# An antibody Fv against Q10081, side chain by side chain

We begin with an antibody Fv, a heavy and a light variable domain, modelled against helices and loops of the protein with UniProt accession Q10081. Every structure and binding outcome here comes from computation rather than measurement.

Our target: MSNLEFVYKYFNSLDVKELYDIYLLRTNVFVVEQKCAYPEVDEIDLKCGHLMLRNANGKLVAYARLIPEQQQTVRIGRVVVDPDERKNGYGRKLMLQALETSKQEFSSSKTFVLSSQEYAQPLYRSVGFKKCSDAYLEDGIPHVEMRLEL

Our starting design: VH: QVQLVQSGAEVKKPGSSVKVSCKASGYTFTDYYMHWVRQAPGQGLEWIGEIDPSDSYTDYNQKFKGRATITADKSTSTAYMELSSLRSEDTAVYYCAREWEDLYMVPFDYWGQGTLVTVSS VL: QIQLTQSPSSLSASVGDRVTITCSASQSISYMYWYQQKPGKAPKAWIYGASSLESGVPSRFSGSGSGTDYTLTISSLQPEDFATYYCQQYSSYPLTFGGGTKVEIK

This is the structural model for those sequences.
Amino acid sequence: MSNLEFVYKYFNSLDVKELYDIYLLRTNVFVVEQKCAYPEVDEIDLKCGHLMLRNANGKLVAYARLIPEQQQTVRIGRVVVDPDERKNGYGRKLMLQALETSKQEFSSSKTFVLSSQEYAQPLYRSVGFKKCSDAYLEDGIPHVEMRLEL
Amino acid sequence: QVQLVQSGAEVKKPGSSVKVSCKASGYTFTDYYMHWVRQAPGQGLEWIGEIDPSDSYTDYNQKFKGRATITADKSTSTAYMELSSLRSEDTAVYYCAREWEDLYMVPFDYWGQGTLVTVSS
Amino acid sequence: QIQLTQSPSSLSASVGDRVTITCSASQSISYMYWYQQKPGKAPKAWIYGASSLESGVPSRFSGSGSGTDYTLTISSLQPEDFATYYCQQYSSYPLTFGGGTKVEIK
């Protein structure tokens, strides 16, 4: 039994339990914990890859979605770590795997982008992302665009 | 061991400048943002600004823009904060603080010991 | 900018008392952070991610809240808990701190 397991699937390959786990984790953090009154589930989910990190007990401990865009670009979104699993470095492990998985799944990818709340910038900086916009509001919350070039 | 060691206390006259140093050790200096925070006697904490030591990107609290200059020297792993046109209300302990690089964590995990700057006529 | 208002500014309590400190933000934020500062020392990281304790923080401490209203609670005050506690936000620049709550033992 491995300590950690990464699972990557496009939407149509997710089983119902995986989809349930993903939406439970995302809604518990973004909607319940952060009080973000924004449509958490959207149509992008139907058209992207879903990166899951599971522990030895099979629990979904971290998640991100990988969205291919034009011009050899991958957008990483919905980066989240289970509240009870924080302090284990899973955010950084997830981001490193997101980059590696994107190289494997989108072999022409050269640019990685994300929209970051201010509190999350330290994680993204640690894996090579740099701020590339001024702050803008998304649902009244400041965000910045961040970019990593290969 | 992560350590942030600051320069010693200074006494300055109004209208002059002060430059406080913060020498980092025990980690890769260019991998982490450095912040500057001050505390006037008996008062709370006030954020001055930040620097990315890898490329010298800075951002400042608007209150200090035009007076504060934050720099970093990669070769000595040292950050600096210079405050010009000093006034008596700038009397404070000045801290450097390292930004922690993970989700949901307390942003300033290591702090320097503080540098007392006294501005008196 | 986001203003953080801490209450009370100071308090006195007996060893064993339950102590509650509040921090109110001028607009909704995602997470509140807390620091402990003892006289003559730099602040120490104390509570992160709304409610999580830093390493070495006694379990008598807890954090809670969401949106604009956050609390730090000490379930049974001890003599070593003498300090000033600060809340902090990292949801909008400039980064801001609360005014502090000084906890004194009677």
């Amino acid at each position: 039994m491995s300590n950690l397991e990464f699972v990557y699937k496009y939407f149509n390959s997710l089983d119902v339990k995986e989809l349930y786990d993903i939406y439970l984790l995302r809604t518990n953090v973004f909607v319940v914990e952060q009080k973000c009154a924004y449509p958490e589930v959207d149509e992008i989910d139907l058209k992207c890859g879903h990166l899951m990190l599971r522990n030895a007990n099979g629990k979904l401990v971290a998640y991100a979605r990988l969205i291919p865009e034009q011009q050899q670009t991958v957008r990483i979104g919905r980066v989240v770590v289970d509240p009870d699993e924080r302090k284990n470095g899973y955010g950084r492990k997830l981001m490193l795997q997101a980059l590696e998985t994107s190289k494997q799944e989108f072999s022409s990818s050269k640019t990685f982008v994300l929209s970051s709340q201010e509190y999350a910038q330290p994680l993204y900086r640690s894996v090579g992302f740099k701020k590339c916009s001024d702050a803008y509001l998304e649902d009244g919350i400041p965000h910045v665009e961040m970019r990593l070039e290969l | 061991q992560v350590q942030l060691v600051q320069s010693g206390a200074e006494v300055k006259k109004p209208g002059s400048s002060v430059k406080v140093s913060c020498k980092a050790s025990g980690y890769t200096f260019t991998d982490y943002y450095m912040h500057w925070v001050r505390q006037a006697p008996g008062q709370g904490l006030e954020w001055i600004g930040e620097i990315d030591p890898s490329d010298s990107y800075t951002d400042y609290n608007q209150k200090f823009k035009g007076r504060a200059t934050i720099t970093a020297d990669k070769s000595t792993s040292t950050a600096y904060m210079e405050l010009s046109s000093l006034r008596s209300e700038d009397t404070a302990v000045y801290y450097c603080a390292r930004e922690w690089e993970d989700l949901y964590m307390v942003p300033f995990d290591y702090w320097g010991q503080g540098t007392l700057v006294t501005v008196s006529s | 900018q986001i203003q953080l208002t801490q209450s009370p500014s100071s308090l006195s309590a007996s060893v064993g008392d339950r102590v509650t400190i509040t921090c109110s933000a001028s607009q909704s934020i995602s997470y509140m952070y807390w620091y402990q500062q003892k006289p003559g020392k730099a602040p120490k990281a104390w509570i992160y991610g709304a409610s999580s304790l830093e390493s070495g923080v006694p379990s008598r401490f807890s954090g809670s809240g969401s949106g604009t209203d956050y609390t730090l609670t000490i379930s049974s005050l001890q003599p070593e808990d003498f300090a000033t506690y600060y809340c902090q936000q990292y949801s909008s620049y400039p980064l801001t701190f609360g005014g502090g709550t000084k906890v004194e033992i009677k």

Binder residues carry H: for heavy or L: for light, and target residues have no prefix. Numbering runs sequentially along each chain and follows no antibody scheme.

The heavy chain faces a positively charged surface, where H:D52 and H:D55 form salt bridges with K130, and H:E99 forms one with R125. Its CDR-H3 loop sets H:L103 against A120 and L123, while H:Y104 hydrogen-bonds to the backbone of V81. On the light chain, L:Y31 meets E33 and Q34, and L:Y90 lies along E118, Y119 and P122. We compare each variant with the running best, which for now is this design.

## CDR-H3 and the helix around P122

Let's start with H:D102E and H:Y104W. The variant ranks about the same, so we keep the starting design. The longer glutamate reaches the backbone of G89, while tryptophan touches V80 but loses the tyrosine's hydrogen bond to V81. Gain and loss may cancel.

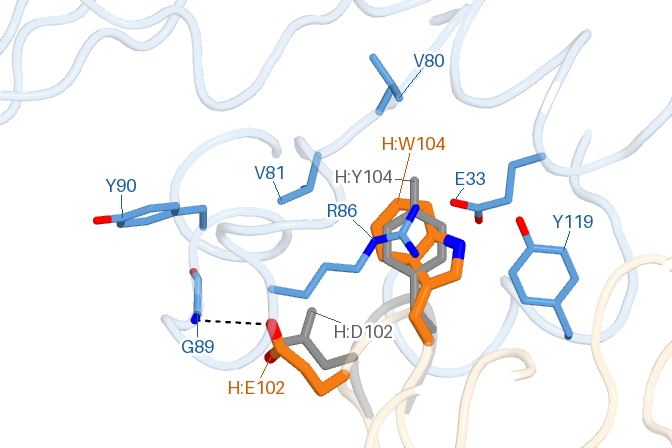
H:D102E and H:Y104W near V81, R86 and G89, with old side chains in gray, new ones in orange and target residues in blue. These views use one predicted model apiece and draw its polar contacts as dashes; the description keeps to bonds found in a majority of the models.

Next come H:E101Y and H:M105G, which together are predicted to boost binding greatly. Tyrosine keeps the glutamate's contacts with P122 and S126 and adds L123, while glycine gives up the methionine's contact with K87. An aromatic ring may suit this partly nonpolar helix face better than a charge does, though we cannot separate the two substitutions. This becomes the running best.

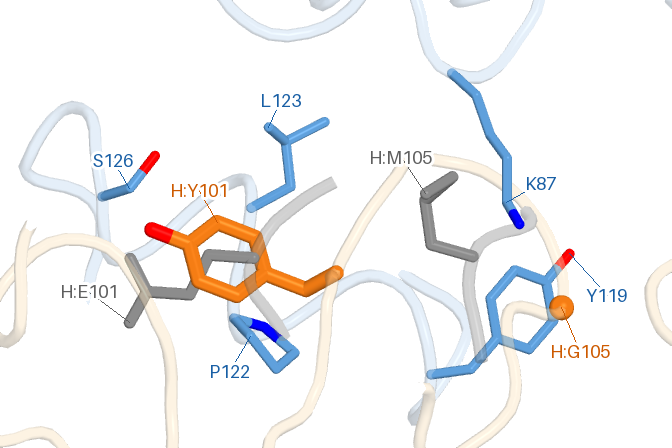
H:E101Y and H:M105G with K87, P122, L123 and S126.

Adding H:Y33W and H:G105D leaves predicted affinity essentially unchanged, and we set the pair aside. Tryptophan spreads over Q121, P122 and R125 at the cost of the tyrosine's hydrogen bond to R125. The aspartate only grazes K87.

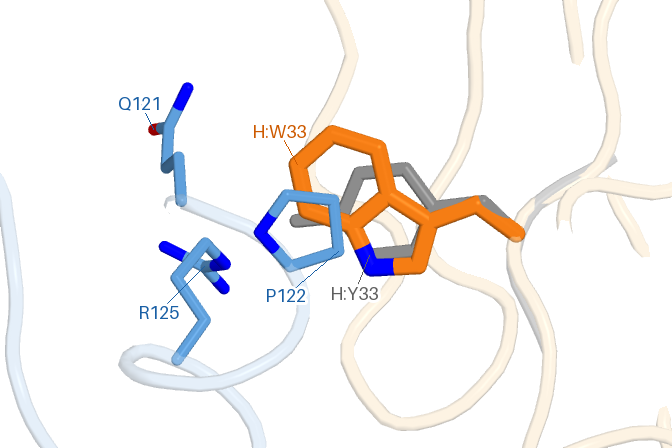
H:Y33W beside Q121, P122 and R125.

Now take L:Y90H alone, which is predicted to diminish binding. The tyrosine rests against E118 and Y119, with a backbone-to-backbone hydrogen bond to Y119. Histidine touches P122 instead, and the heavy chain's contacts with R125 rearrange. The larger ring probably helps seat this loop, and we keep it.

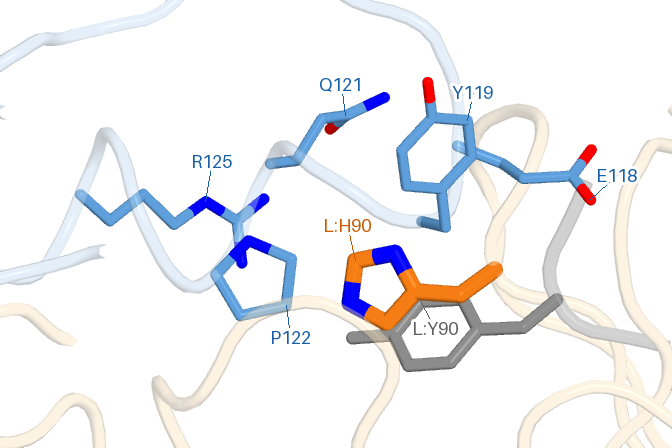
L:Y90H near E118, Y119 and P122.

With H:Y33W, L:A50T and L:S91T, the ranking hardly moves, so the running best stands. Tryptophan again covers the helix, and L:T91 reaches I141. However, L:T50 loses the alanine's contact with E33, and H:Y101 leaves P122, L123 and S126 for R92.

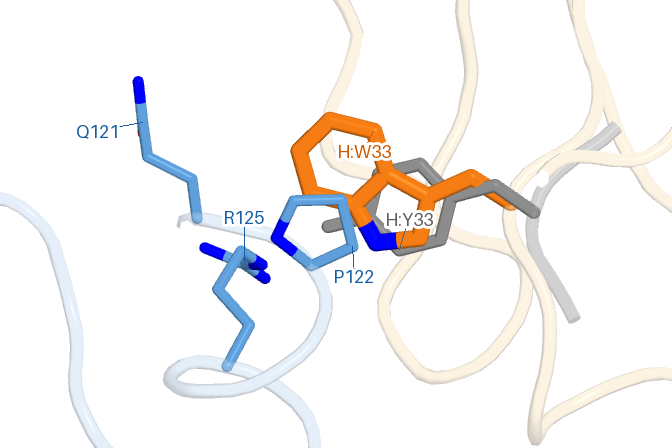
H:Y33W with Q121, P122 and R125.

What about H:Y33W by itself? It is expected to enhance affinity, and we carry it forward. The contact with P122 remains, and the hydrogen bond to R125 gives way to packing. A broad indole ring is a good partner for arginine's flat charged group, which may explain the gain. The accompanying substitutions apparently masked that benefit earlier.

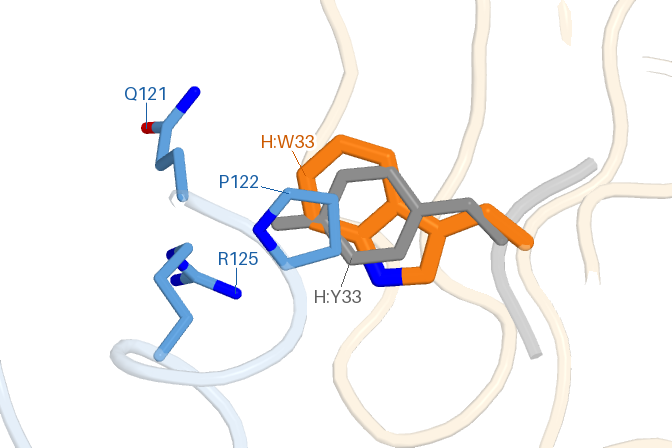
H:Y33W facing Q121, P122 and R125.

## Around K87, Q117 and R125

We turn to H:G105D with L:S30T, a variant that ranks level with the running best and is not kept. Aspartate now rests against K87, where glycine had no lasting contact. Threonine preserves the serine's hydrogen bond to Q117 and, with its extra methyl group, also presses against Q34, Q117 and Y119. Notice that added contact need not raise predicted affinity.

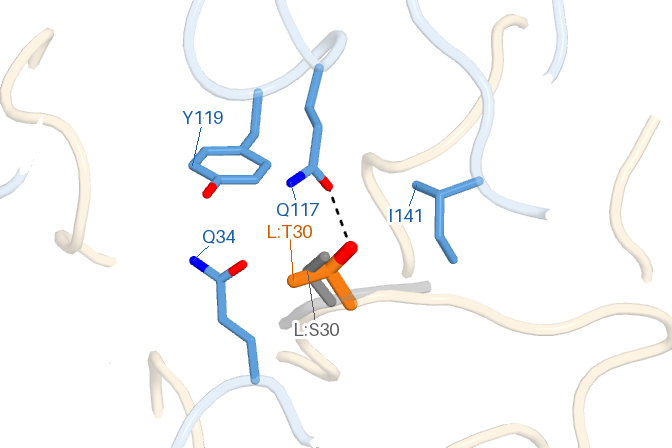
L:S30T among Q34, Q117 and Y119.

For the single substitution H:Y57S, predicted affinity is lower, so tyrosine stays. Its ring lies against R125, whereas the short serine finds no lasting partner. R125 also trades its salt bridges with H:D52 and H:D55 for ones with H:E50 and H:E99. Losing the ring's cover over the arginine may be the cost in this setting.

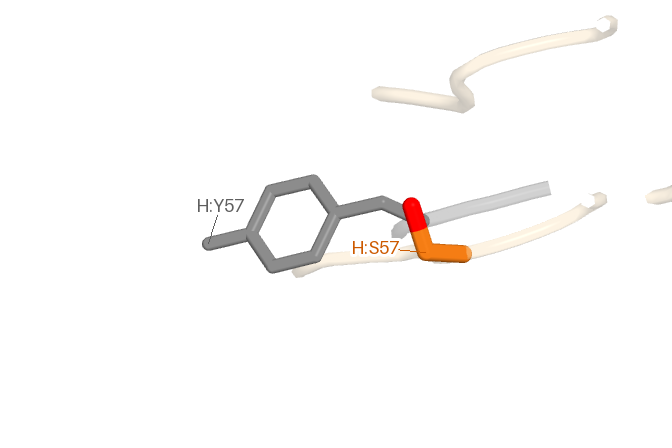
H:Y57S, with the old binder overlaid on the new pose and no target residue near enough to draw.

Pairing H:W100G with L:S91T makes no clear difference to predicted binding, and the running best holds. Glycine removes the tryptophan's contact with K87, while threonine settles against P142, which serine only brushed. R125 again changes acidic partners.

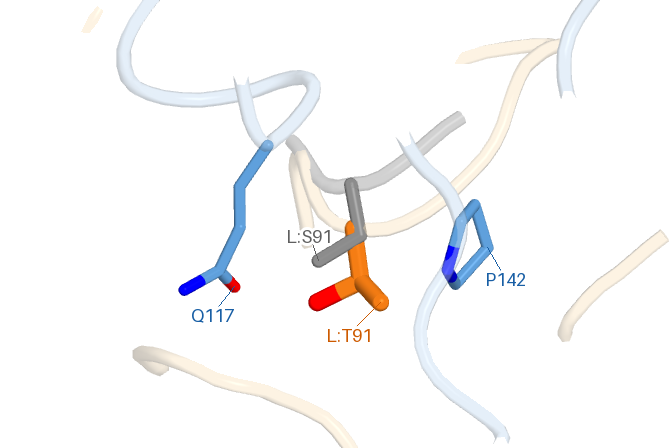
L:S91T beside Q117 and P142.

Combine H:W100G with L:S30T instead, and the variant ranks about the same, so we leave it behind. The tryptophan's contact with K87 disappears, although H:D102 gains a hydrogen bond to that lysine's backbone. Threonine adds its packing around Q34 and Y119.

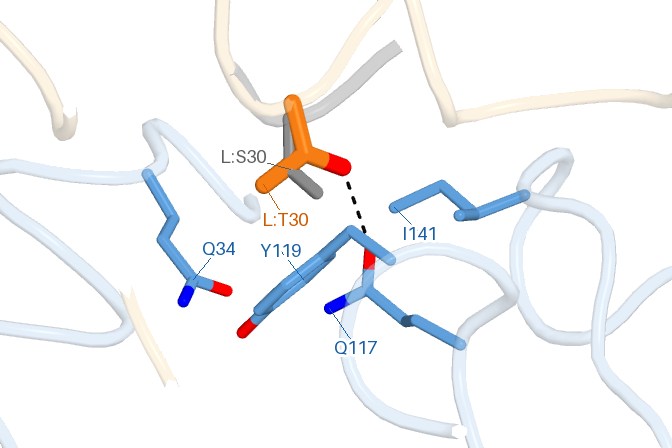
L:S30T with Q34, Q117 and Y119.

Now consider H:W100G, H:D102E and L:S91T together. This variant ranks better, and all three enter the running best. H:D102 hydrogen-bonded to the backbone of G91 and R92; the longer H:E102 bonds to the backbone of G89 and lies against K87. Since the other two substitutions were neutral as a pair, glutamate appears to make the difference here, perhaps by taking over the K87 contact that tryptophan vacates. Context seems to matter, because it brought no gain alongside H:Y104W.

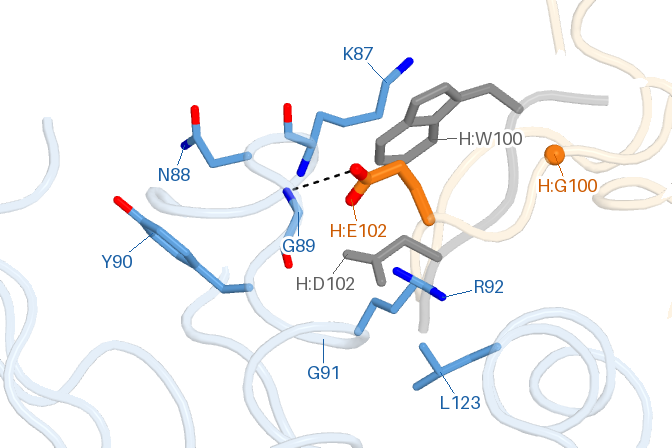
H:D102E and H:W100G near K87, G89, G91 and R92.

## The Q34 edge and the patch around V81

On the light chain, L:S28Y with L:S30T leaves predicted affinity where it was, and we do not adopt the pair. Serine at L:28 had no lasting contact, but tyrosine reaches Q34, C36 and I141 and hydrogen-bonds to the Q34 backbone. Threonine retains the bond to Q117. Contacts lost elsewhere, with V29 and P142, may offset the additions.

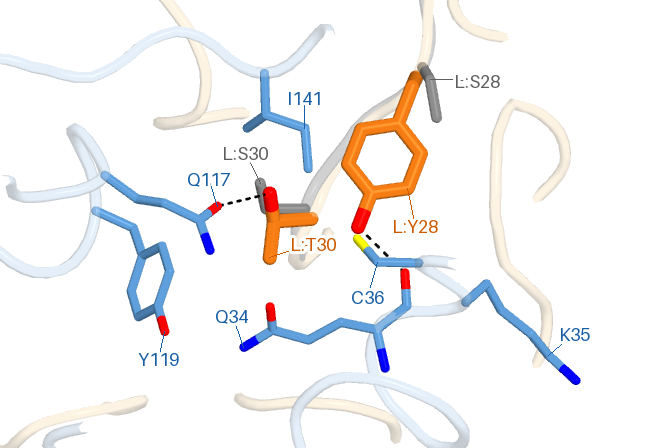
L:S28Y and L:S30T near Q34, C36, Q117 and I141.

Back in CDR-H3, H:L103F ranks on a par with the running best, which stays as it is. Phenylalanine keeps the leucine's contacts with A120 and L123 and extends to V79, V81 and G91. This nonpolar patch seems to have room for the ring, but H:Y104 loses touch with V29, and L:A50 with E33.

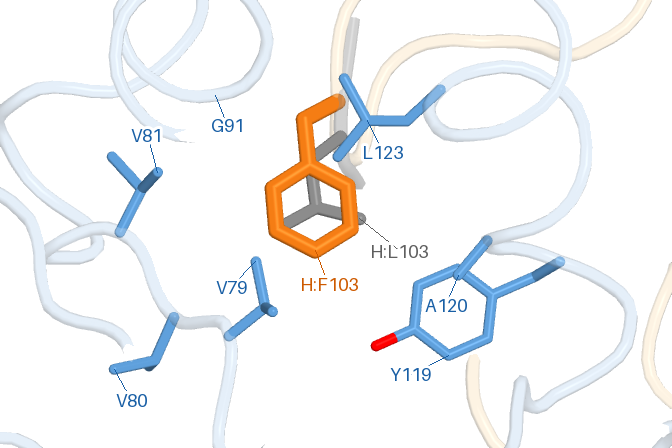
H:L103F among V79, V81, A120 and L123.

The next variant, H:W33Y with H:Y101W, is expected to leave affinity much the same and is not retained. The restored tyrosine hydrogen-bonds to R125, while H:E50 loses its salt bridge there. Tryptophan at H:101 keeps R92 and S126 but lets go of P122.

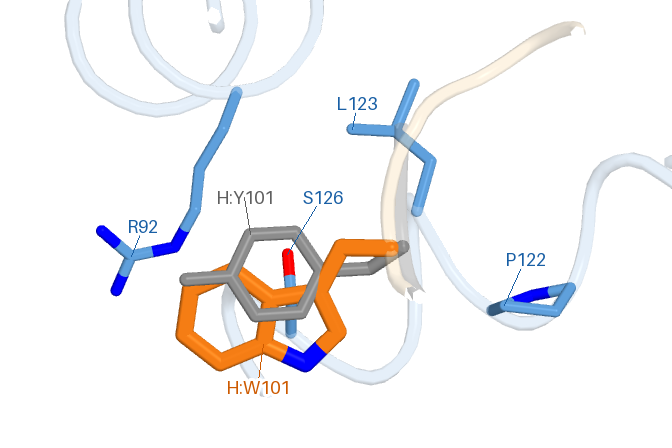
H:Y101W beside R92, P122 and S126.

We revisit H:G105D and L:S30T on the current background, and predicted binding holds steady, so the running best does too. This time aspartate makes a salt bridge with K87, and threonine touches Q34 in place of Y119. The loss of the bridge between H:E50 and R125 may balance the new one.

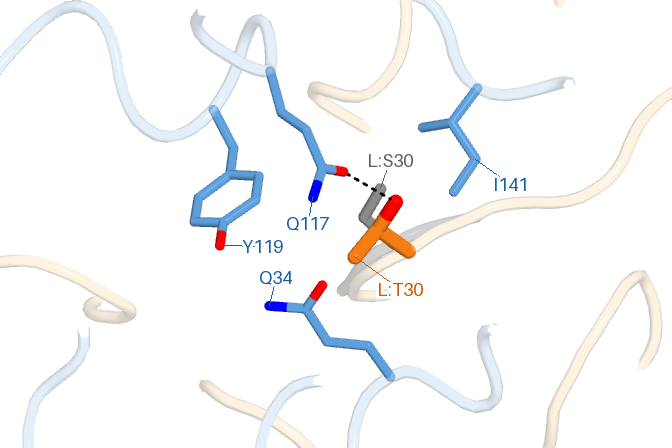
L:S30T near Q34, Q117 and Y119.

Put H:L103F, L:S28Y and L:S30T together, and predicted affinity is slightly higher. Phenylalanine covers the nonpolar patch, now including V80, while tyrosine spans Q34, C36 and I141 and threonine adds contact with Q34. These contacts closely resemble those in the separate, neutral variants, so small benefits may simply be adding up. We carry all three forward.

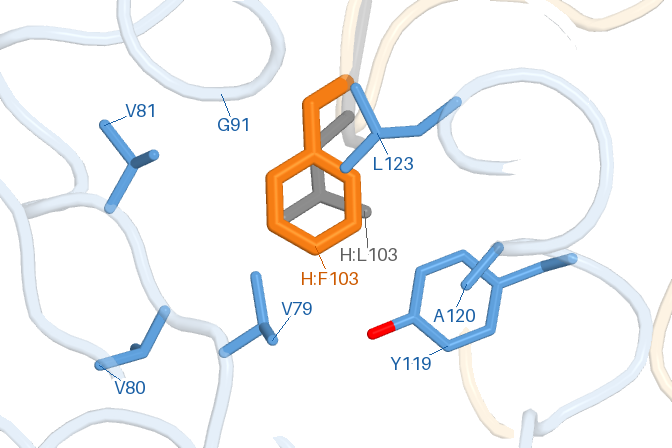
H:L103F with V79, V80, V81, A120 and L123.

Our next combination is H:E102Y, H:F103Y, H:Y104F and L:Y28N, and it is expected to reduce affinity sharply. Tyrosine at H:102 loses the glutamate's hydrogen bonds to the backbone of K87 and G89. Phenylalanine at H:104, lacking a hydroxyl, loses the bond to V81, and L:N28 makes no lasting contact. H:Y103 does gain a bond to the V79 backbone, but brings a polar group into nonpolar surroundings. The lost backbone bonds are a plausible cause, though we cannot single out one substitution. We keep none.

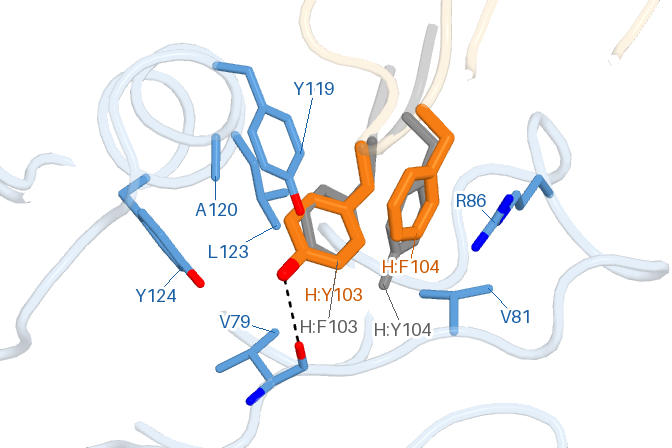
H:F103Y and H:Y104F near V79, V81, R86 and Y119.

## The charged residues R86, K87, R125 and K130

A variant carrying H:S54Y, H:E99D, H:Y104E and L:Y33W ranks far worse and is dropped. Glutamate at H:104 forms a salt bridge with R86, but it abandons V81 and Y119 and sits near the like charge of E33. The shorter H:D99 loses the bridge to R125. Either change could be costly. Meanwhile H:Y54 only skims K130, as serine did, and L:W33 comes into fuller contact with Y119.

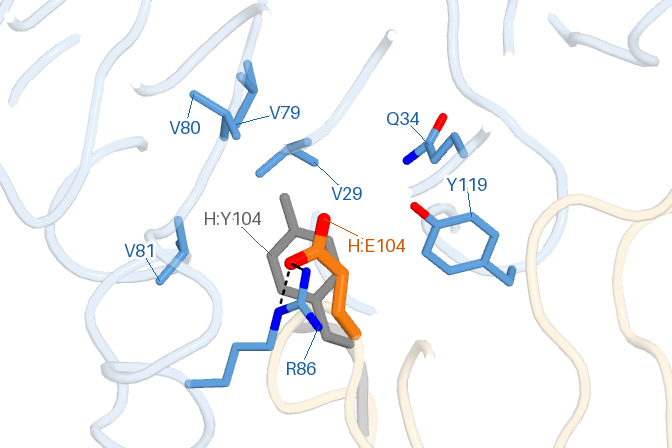
H:Y104E among V81, R86 and Y119.

Now take H:D31S, H:Y57S, H:G105D, H:V106T and L:S52E, which together are predicted to boost binding slightly and become the running best. Of the new side chains, only H:D105 steadily engages the target, through a salt bridge with K87. Yet that bridge also appeared in a neutral variant, so the contacts do not fully explain the gain. H:Y57S, unfavorable earlier, now removes a hydrogen bond to K131 rather than packing against R125, which may be easier to afford.

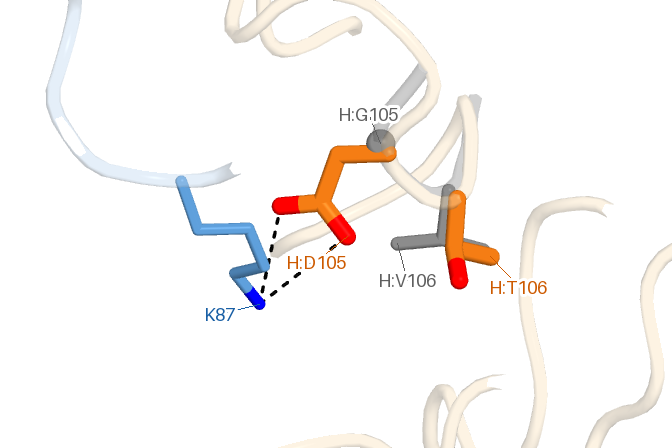
H:G105D and H:V106T with K87.

## The interface as a whole

That last variant is our best overall, and it ranks far better than the starting design.

Our final design: VH: QVQLVQSGAEVKKPGSSVKVSCKASGYTFTSYWMHWVRQAPGQGLEWIGEIDPSDSSTDYNQKFKGRATITADKSTSTAYMELSSLRSEDTAVYYCAREGYEFYDTPFDYWGQGTLVTVSS VL: QIQLTQSPSSLSASVGDRVTITCSASQYITYMYWYQQKPGKAPKAWIYGASELESGVPSRFSGSGSGTDYTLTISSLQPEDFATYYCQQYTSYPLTFGGGTKVEIK

Its heavy chain carries H:D31S, H:Y33W, H:Y57S, H:W100G, H:E101Y, H:D102E, H:L103F, H:M105D and H:V106T. Its light chain carries L:S28Y, L:S30T, L:S52E and L:S91T.

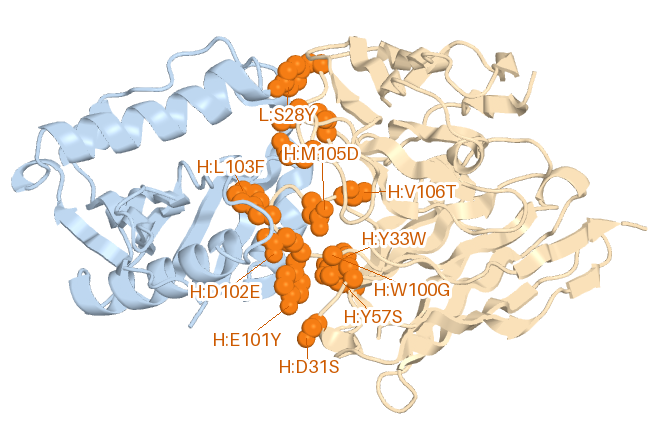
The whole final complex, with the target in pale blue, the binder in pale orange and side chains that differ from the start as orange spheres.

So what does this target want? Along the helix bearing P122 and R125, the predictions favor aromatic side chains. Single substitutions support tryptophan at H:33 and tyrosine at L:90, while tyrosine at H:101 arrived in the largest gain, together with the removal of methionine at H:105. Around these rings, the favored designs place acids against the target's positive charges: H:E50 and H:E99 at R125, H:D52 and H:D55 at K130 and, less certainly, H:D105 at K87.

In the middle of CDR-H3, the predictions favor glutamate at H:102 reaching the backbone around G89, with glycine at H:100. They also favor a nonpolar side chain at H:103 and tyrosine at H:104 bonded to the V81 backbone. At the Q34 edge, L:Y31 keeps its hydrogen bonds, and L:Y28 with L:T30 brings a slight predicted gain in the company of H:F103.

The predictions argue against histidine at L:90, and against combinations that strip away the backbone hydrogen bonds, shorten H:E99 or put an acid at H:104 near E33. They also favor judging each substitution in context, because several that look neutral in one setting belong to a better-ranked design in another.